The starting design was a 78-residue minibinder with three helices, modelled against a DUF5655 domain-containing protein from unclassified Euryarchaeota.

Target sequence: MTAWKRAGREPRQLINEWLASLQRVAAERGDHVVMRVNRNWIAFRSENQRRAFAEIRPTRYRVEVFILPERRSLSDPAGIARPSPRTQGWNWFRTKFHVVGNGHGKAALSLIRQSYTSPSVRTSRSRMRTKGRQSRLETAVSRDGGIVDEDDK

Starting binder sequence: MEELRAGRRTLKRIYRRGLLTDPGLRSNYRRLYRMHERTFRKARRGGVTKEVRLMAETAMDYFNMFIEALAEWLAAQQ

Predicted complex (target, then binder):
């Protein structure tokens, strides 16, 4: 059972319409956007950025969407975006919204598109990197050798 | 599957080095570790099928996003 199979007809149509629009935008930028269907969510993923920029959780009649930018940085004339709870979901998805039926389909697409075009956190902060704690992260990622993990049993 | 094993080892090192002081990132760590474990369990039961490879790709994408989020948080702490 996948998230796509849980989606009702209207949520599926809406998700497909969003995907098609984002794929056109991506093509103009030399990028390819793909849909990854998982057990509990659907991700829109940029191949060039190697990241999921939207997480989509459909039900029979509604679609919940999580996107990367902070709510304050978004243009949201329809006012549907809310901050994502810090202790629920993934920290990198900072904004969420719901769509019921097709009422806010274009507003939702605008928000998802803003997430797609938002700068990468790594790109924005790479030149501001500080020593110390980030150096410890870099050594944890690259230098601590493989460990035979008996706990995986 | 090799990348996924390396990712799991890295997650363990991050935890052991005390880099997860933020409650949200600690929650993300637990979820991500379970994603890696589920993928390995499925591979052991039925081999490295196309489904398992897509699960592994997802886990590695979210691993990389986790590393970026942790790096950003650490930079903000100065």
């Amino acid at each position: 059972m996948t998230a796509w199979k849980r989606a009702g007809r209207e949520p599926r149509q809406l998700i497909n319409e969003w995907l098609a629009s984002l794929q056109r935008v991506a093509a103009e930028r030399g990028d390819h956007v793909v849909m990854r269907v998982n057990r509990n969510w659907i991700a829109f993923r940029s191949e060039n950025q190697r990241r999921a920029f939207a997480e989509i959780r459909p039900t029979r009649y509604r679609v919940e969407v999580f996107i990367l930018p902070e709510r304050r940085s978004l243009s949201d004339p329809a006012g549907i975006a809310r901050p994502s709870p810090r202790t629920q979901g993934w920290n990198w998805f900072r904004t969420k919204f719901h769509v019921v039926g097709n009422g806010h389909g274009k507003a939702a697409l605008s928000l998802i598109r803003q997430s797609y075009t938002s700068p990468s956190v790594r790109t924005s902060r790479s030149r501001m990197r500080t020593k110390g704690r980030q150096s410890r992260l870099e050594t944890a990622v690259s230098r601590d050798g493989g460990i035979v993990d008996e706990d995986d049993k | 599957m090799e990348e996924l094993r390396a990712g799991r080892r890295t997650l363990k090192r991050i935890y052991r080095r005390g880099l997860l002081t933020d409650p949200g990132l600690r929650s993300n760590y637990r979820r991500l570790y379970r994603m890696h474990e589920r993928t390995f369990r499925k591979a052991r039961r039925g081999g490295v099928t196309k489904e398992v490879r897509l699960m592994a790709e997802t886990a590695m994408d979210y691993f990389n996003m986790f590393i970026e989020a942790l790096a950003e948080w650490l930079a903000a702490q100065q």

The binder's first helix and the following loop lay along the target helix bearing L137, A140 and V141. Its second helix met the target loop containing W90, N91 and W92. Its third helix reached both regions and formed salt bridges with target arginines, including R36 and R45 on the strands. All structures and binding effects described here were computed and would need confirmation by experiment.

## Mutant 1: L32Q and F66V

In the binder's second helix, L32 grazed target W90, while F66 in the third rested on target W92. Binding with L32Q and F66V was predicted to worsen sharply. No reliable pose emerged, perhaps because a polar glutamine and a small valine covered the tryptophans poorly.

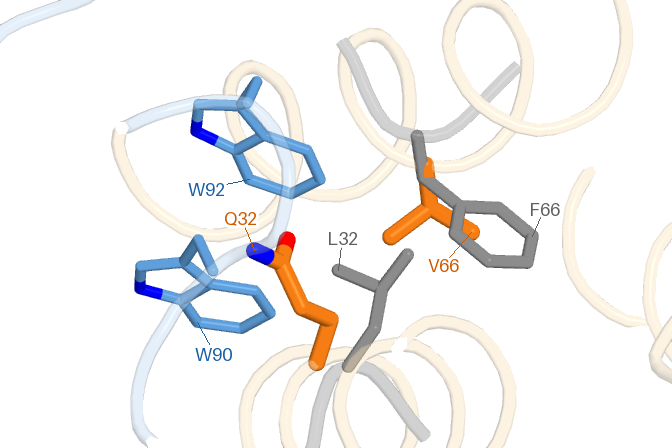
L32Q and F66V near target W90 and W92, overlaid on the earlier pose, with old side chains gray, new ones orange and target residues blue. Throughout, dashed lines are the polar contacts of just the one model drawn; the text goes by what most predictions agree on, which may be fewer bonds.

## Mutant 2: E2R and T58D

Binder E2, in the first helix, had no lasting contact, and T58, in the third, brushed target N38. Predicted affinity following E2R and T58D turned out higher, making this the current lead. R2 stayed unengaged, but D58 formed a salt bridge with target R36. Adding negative charge beside that arginine probably helped, although the swaps were not tested separately.

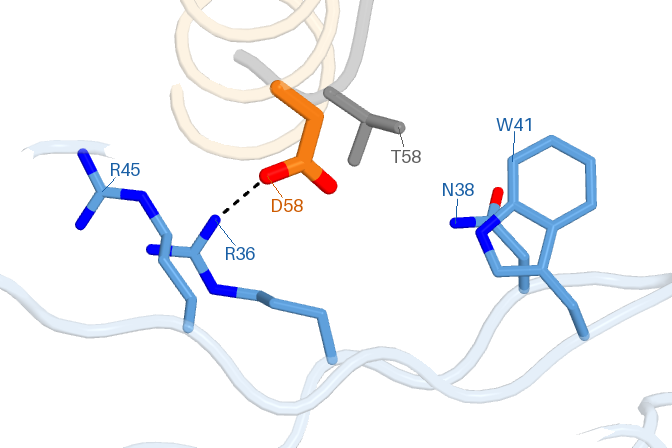
T58D with target R36, N38, W41 and R45.

## Mutant 3: R31Y and M65L

Binder R31, in the second helix, lay on target G89 and W90 and hydrogen-bonded to the G89 backbone, close to the like-charged target R57. Third-helix M65 leaned on target W92. Swapping in R31Y and M65L gave a weaker predicted binder. Y31 hydrogen-bonded to target N40 and touched W41 and W90, while L65 stayed on W92. Losing the backbone bond may have outweighed any relief from repulsion.

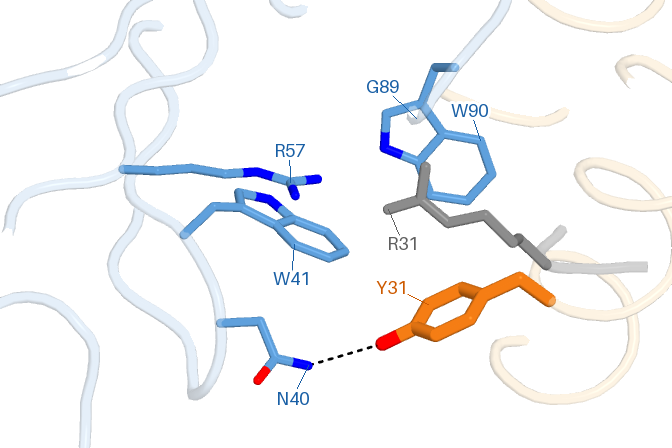
R31Y with target N40, W41, R57, G89 and W90.

## Mutant 4: R31Q and F66W

These swaps replaced the binder's arginine at target G89 and W90 and its phenylalanine on target W92. With R31Q and F66W, engagement was expected to be severely impaired. Q31 kept only W90, and W66 remained on W92, but the binder shifted and its I14 left target L137. The larger ring or the lost backbone bond could have unsettled the fit.

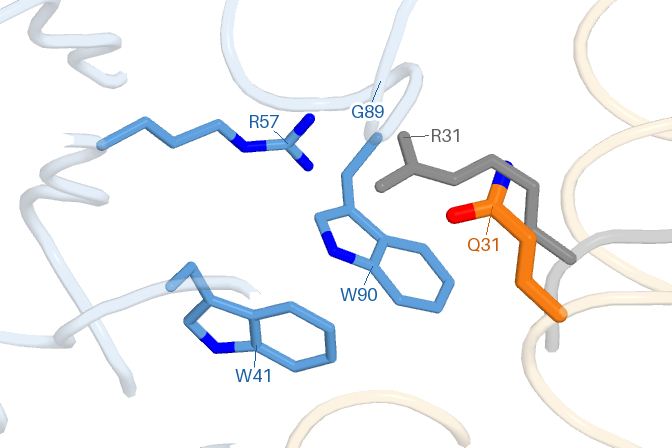
R31Q with target W41, R57, G89 and W90.

## Mutant 5: L25Q and L74E

Binder L25, in the second helix, skimmed target N91, and L74, late in the third, nestled against target R133, Q134 and L137. Modelled binding with L25Q and L74E deteriorated greatly, and no dependable pose was found. A charge beside the nonpolar target L137 may have been costly, as may the loss of leucine at binder position 25.

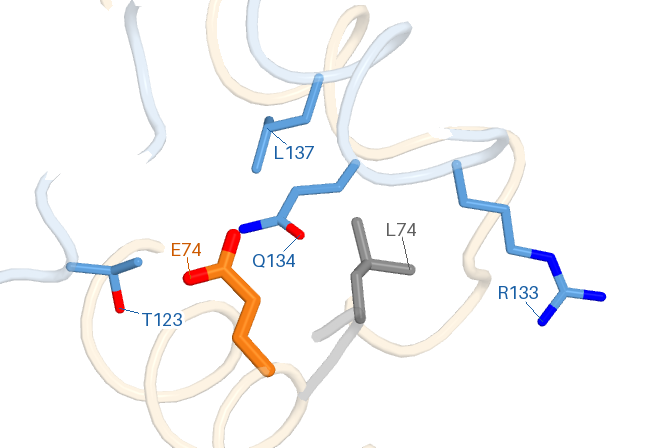
L74E near target R133, Q134 and L137, overlaid on the earlier pose.

## Mutant 6: L54N and D61N

On the binder's third helix, L54 just reached target R36, and D61 formed a salt bridge with target R45. Computed affinity after L54N and D61N came out far lower. N54 remained marginal, while N61 offered R45 only a hydrogen bond. Because asparagine resembles aspartate in shape, the missing charge was a likely cause.

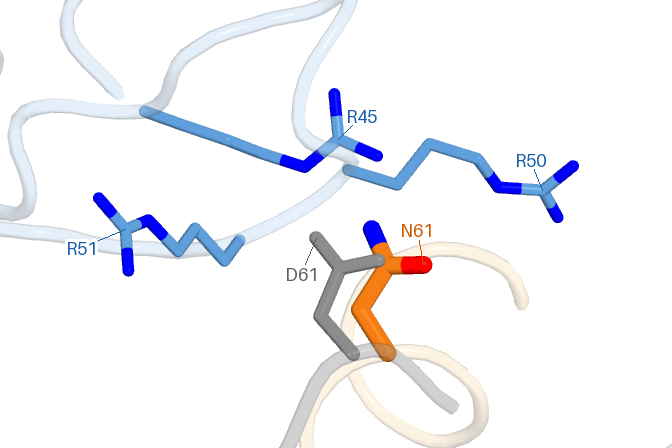
D61N with target R45, R50 and R51.

## Mutant 7: G24A and M65Q

Binder G24, in the second helix, scarcely met target R86, while M65 lay against target W92. Introducing G24A and M65Q produced a stronger predicted binder, which became the current lead. A24 settled on R86, and Q65 kept the W92 packing while hydrogen-bonding to both that residue and the target A52 backbone. The amide plausibly satisfied polar groups that methionine could not, and alanine may also have steadied its helix.

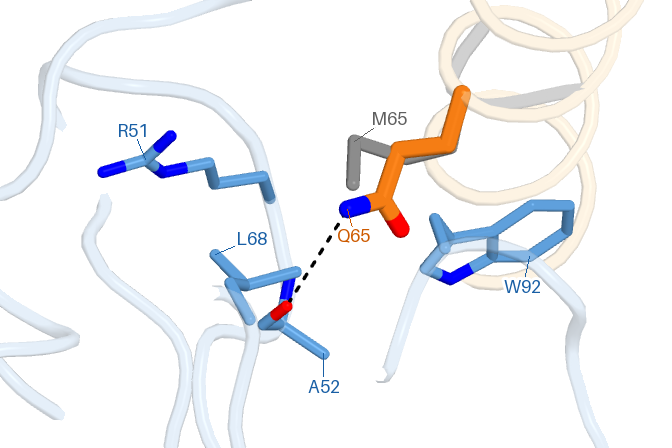
M65Q with target R51, A52, L68 and W92.

## Mutant 8: E68R and L74K

In the current lead, third-helix E68 grazed target V121, and L74 rested on target R133 and L137. Once the binder took on E68R and L74K, its predicted engagement was badly impaired. No convincing pose formed, possibly because the arginine-rich target surface repelled the added positive charge.

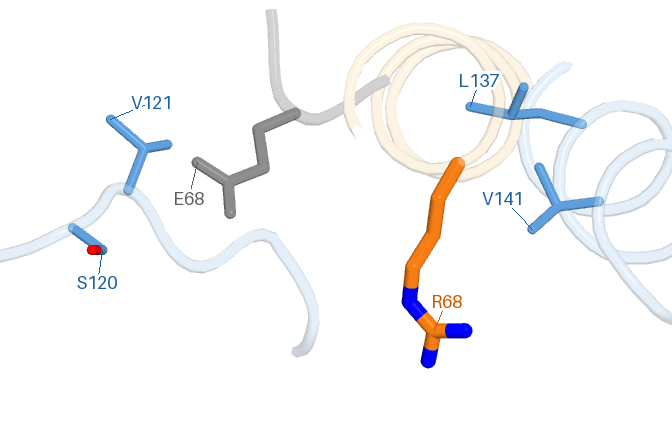
E68R near target V121, L137 and V141, overlaid on the earlier pose.

## Mutant 9: D61Q and A71Q

Binder D61 paired with target R45, while A71, further along the helix, lightly touched target Q134 and L137. Binding with D61Q and A71Q was computed to worsen greatly. Q71 gained a backbone hydrogen bond with Q134 and packed against L137, but Q61 merely lay against R45, and binder E57 also lost its bridge to that arginine. This again suggested that R45 needed an acidic partner.

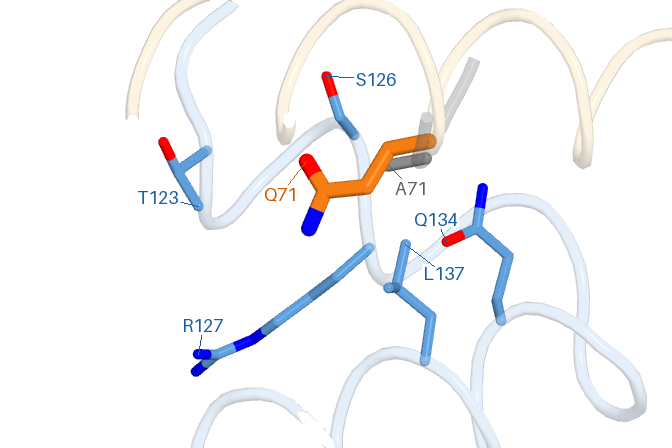
A71Q with target R127, Q134 and L137.

## Mutant 10: R8K and L70K

First-helix R8 had no persistent contact in the current lead, whereas third-helix L70 sat on target L137. Predicted affinity following R8K and L70K was much lower, with no trustworthy pose. R8K conserved the charge, so replacing a leucine contact with a charged lysine seemed the likelier cause.

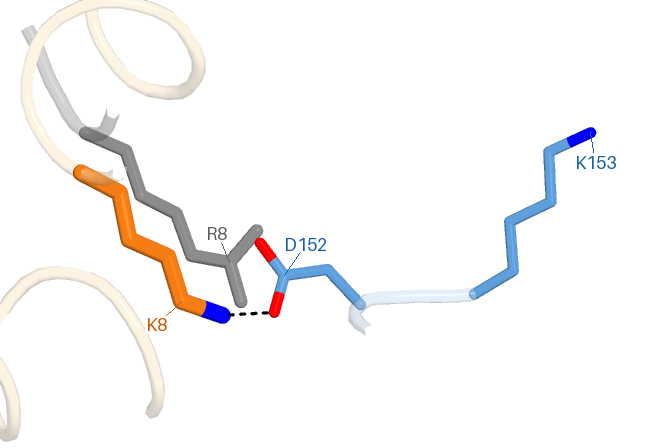
R8K with target D152 and K153.

## Mutant 11: T21N and L74I

Binder T21, in the first loop, brushed target R133, and L74 packed against target R133 and L137. Swapping in T21N and L74I left the binder weaker in the model. N21 made no lasting contact, I74 hardly reached L137, and the pose moved, loosening the binder's first helix. Isoleucine branches nearer the backbone than leucine and may have fitted less well.

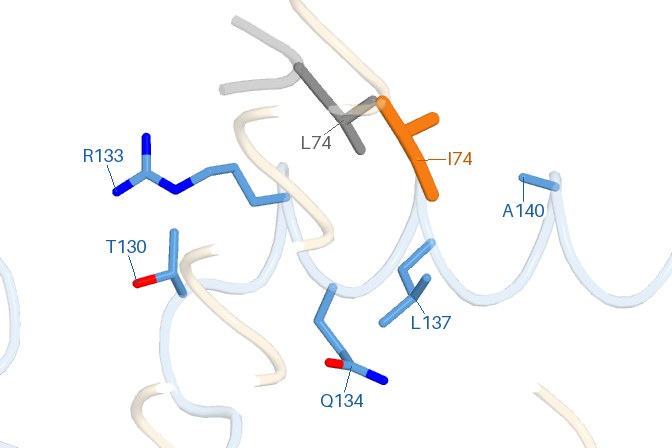
L74I with target R133, Q134 and L137.

## Mutant 12: L54Q and L74Q

Binder L54 lay at the fringe of target R36, and L74 covered target R133 and L137. With L54Q and L74Q, engagement was expected to be roughly preserved, and the current lead stood. Q54 packed against R36, and Q74 kept L137. Position 74 thus seemed to accept a neutral polar side chain, unless a gain at 54 masked a loss.

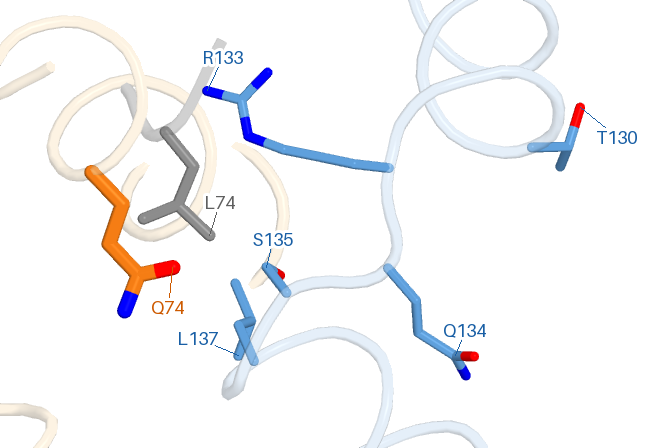
L74Q with target R133, Q134 and L137.

## Mutant 13: A24W and E57V

Binder A24 rested on target R86, and third-helix E57 formed salt bridges with target R36 and R45. Predicted binding with A24W and E57V fell steeply. W24 spread across target R86, T87, W90 and N91 and hydrogen-bonded to the G89 backbone, but V57 lost both bridges. The broader contact apparently could not offset that loss, though the tryptophan's bulk may itself have hurt.

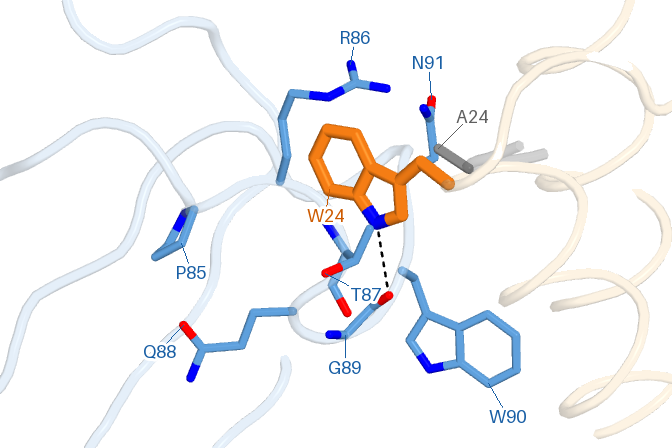
A24W with target R86, T87, G89, W90 and N91.

## Mutant 14: L32A and D58Q

In the current lead, L32 leaned on target W90, and D58 was paired with target R36. Modelled affinity after L32A and D58Q proved far lower, and no reliable pose was obtained. Alanine offered less nonpolar surface and glutamine no charge, and either could have been responsible.

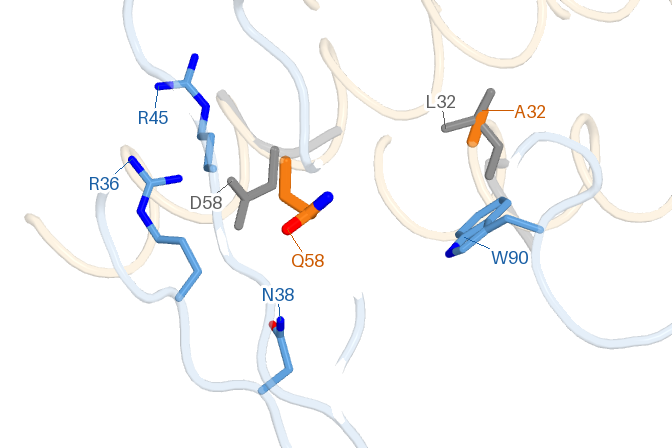
D58Q and L32A near target R36 and W90, overlaid on the earlier pose.

## Mutant 15: R31P and E68A

Binder R31 now lay on target W41 and W90, while E68 skimmed target V121. Introducing R31P and E68A gave a much weaker predicted binder. P31 kept only W90, A68 had no stable contact, and the binder moved along the target helix. Proline cannot donate a backbone hydrogen bond and probably distorted the binder's second helix.

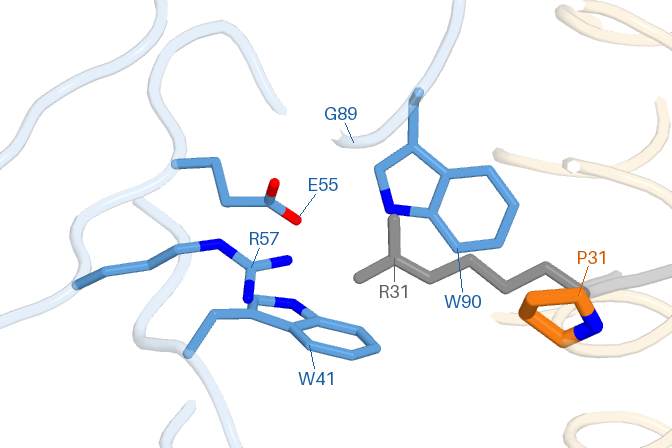
R31P with target W41, R57 and W90.

## Mutant 16: A69M and Q77F

Third-helix A69 of the binder just reached target N91 and W92, while Q77, near the chain's end, was unengaged. With A69M and Q77F, engagement was predicted to be impaired. M69 packed against both residues and F77 stayed free, but binder I14, A24 and L25 lost their packing. Methionine may have crowded the site, though the contacts gave no clear explanation.

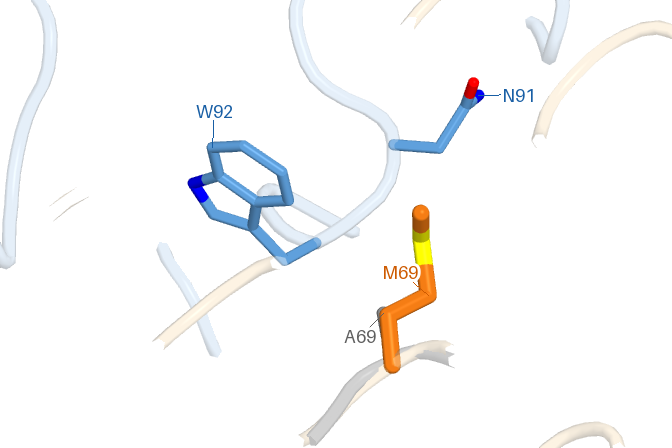
A69M with target N91 and W92, the old binder overlaid on the new pose.

## Mutant 17: R9H and N28Y

First-helix R9 had no regular partner in the current lead. Second-helix N28 hydrogen-bonded to the backbone of target G89 and N91 and touched W90. Computed binding with R9H and N28Y worsened drastically, leaving no credible pose. A bulky tyrosine probably could not reproduce the small amide's bonds to this loop.

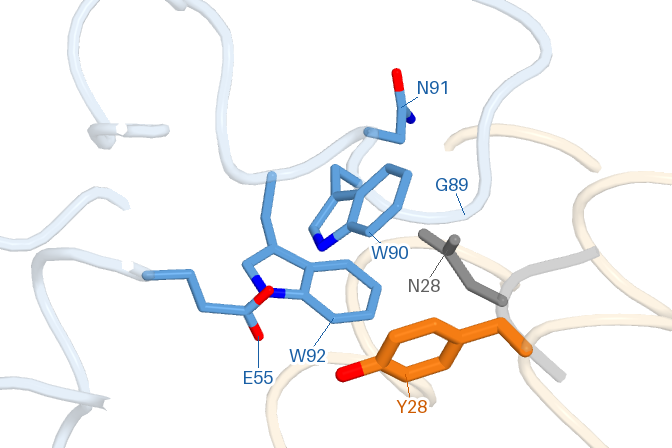
N28Y with target G89, W90 and N91.

## Mutant 18: L19N and E57D

Binder L19, in the first loop, nestled among target R133, R136 and L137, while E57 bridged target R36 and R45. Predicted affinity following L19N and E57D turned out far lower. The pose shifted, N19 only grazed target V141, and D57 had no stable partner. Aspartate may have been too short despite its charge, while asparagine probably removed a nonpolar anchor.

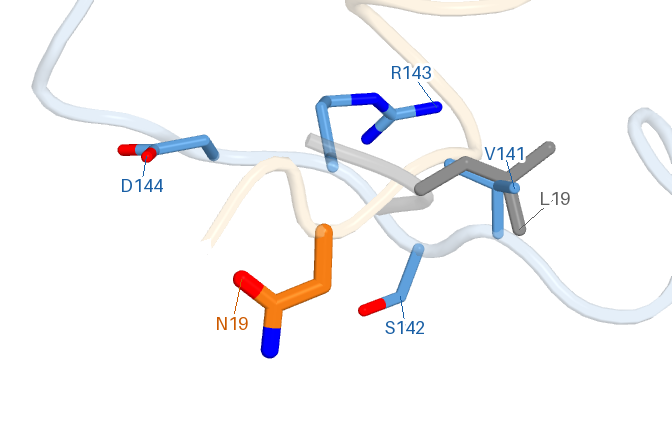
L19N with target V141 and D144, the old binder overlaid on the new pose.

## The final design

The best design was mutant 7, carrying E2R, G24A, T58D and M65Q. It was predicted to bind far better than the start, with a confidently modelled interface.

Final binder sequence: MRELRAGRRTLKRIYRRGLLTDPALRSNYRRLYRMHERTFRKARRGGVTKEVRLMAEDAMDYFNQFIEALAEWLAAQQ

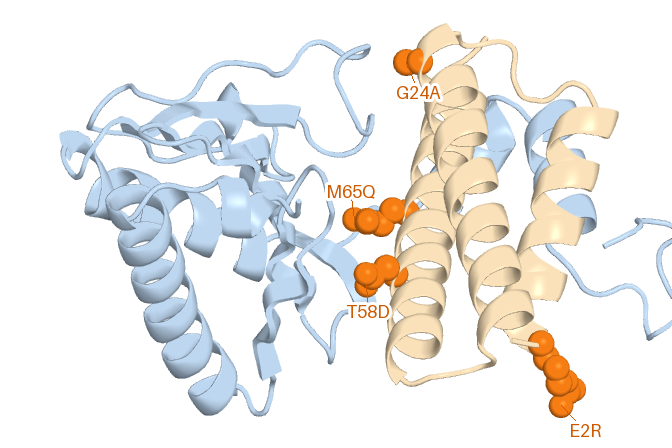
The final complex, with the target pale blue, the binder pale orange and side chains differing from the start as orange spheres.

Because swaps came in pairs, individual preferences remained inferences. Opposite target R36 and R45, the predictions favored acidic binder residues: glutamate at 57 and aspartate at 58 and 61. At the target's tryptophan loop, they favored N28 and Q65 for hydrogen bonds, with R31, L32, Y62 and F66 for packing and A24 against nearby target R86. Along the target helix around L137, they favored nonpolar binder side chains, notably I14, L19 and L70, with leucine or possibly glutamine at 74.

The predictions argued against neutralizing or shortening those acids, placing charges beside target L137, putting proline in the binder's second helix, or adding bulk at the tryptophan loop, where new contacts alone did not ensure better modelled binding.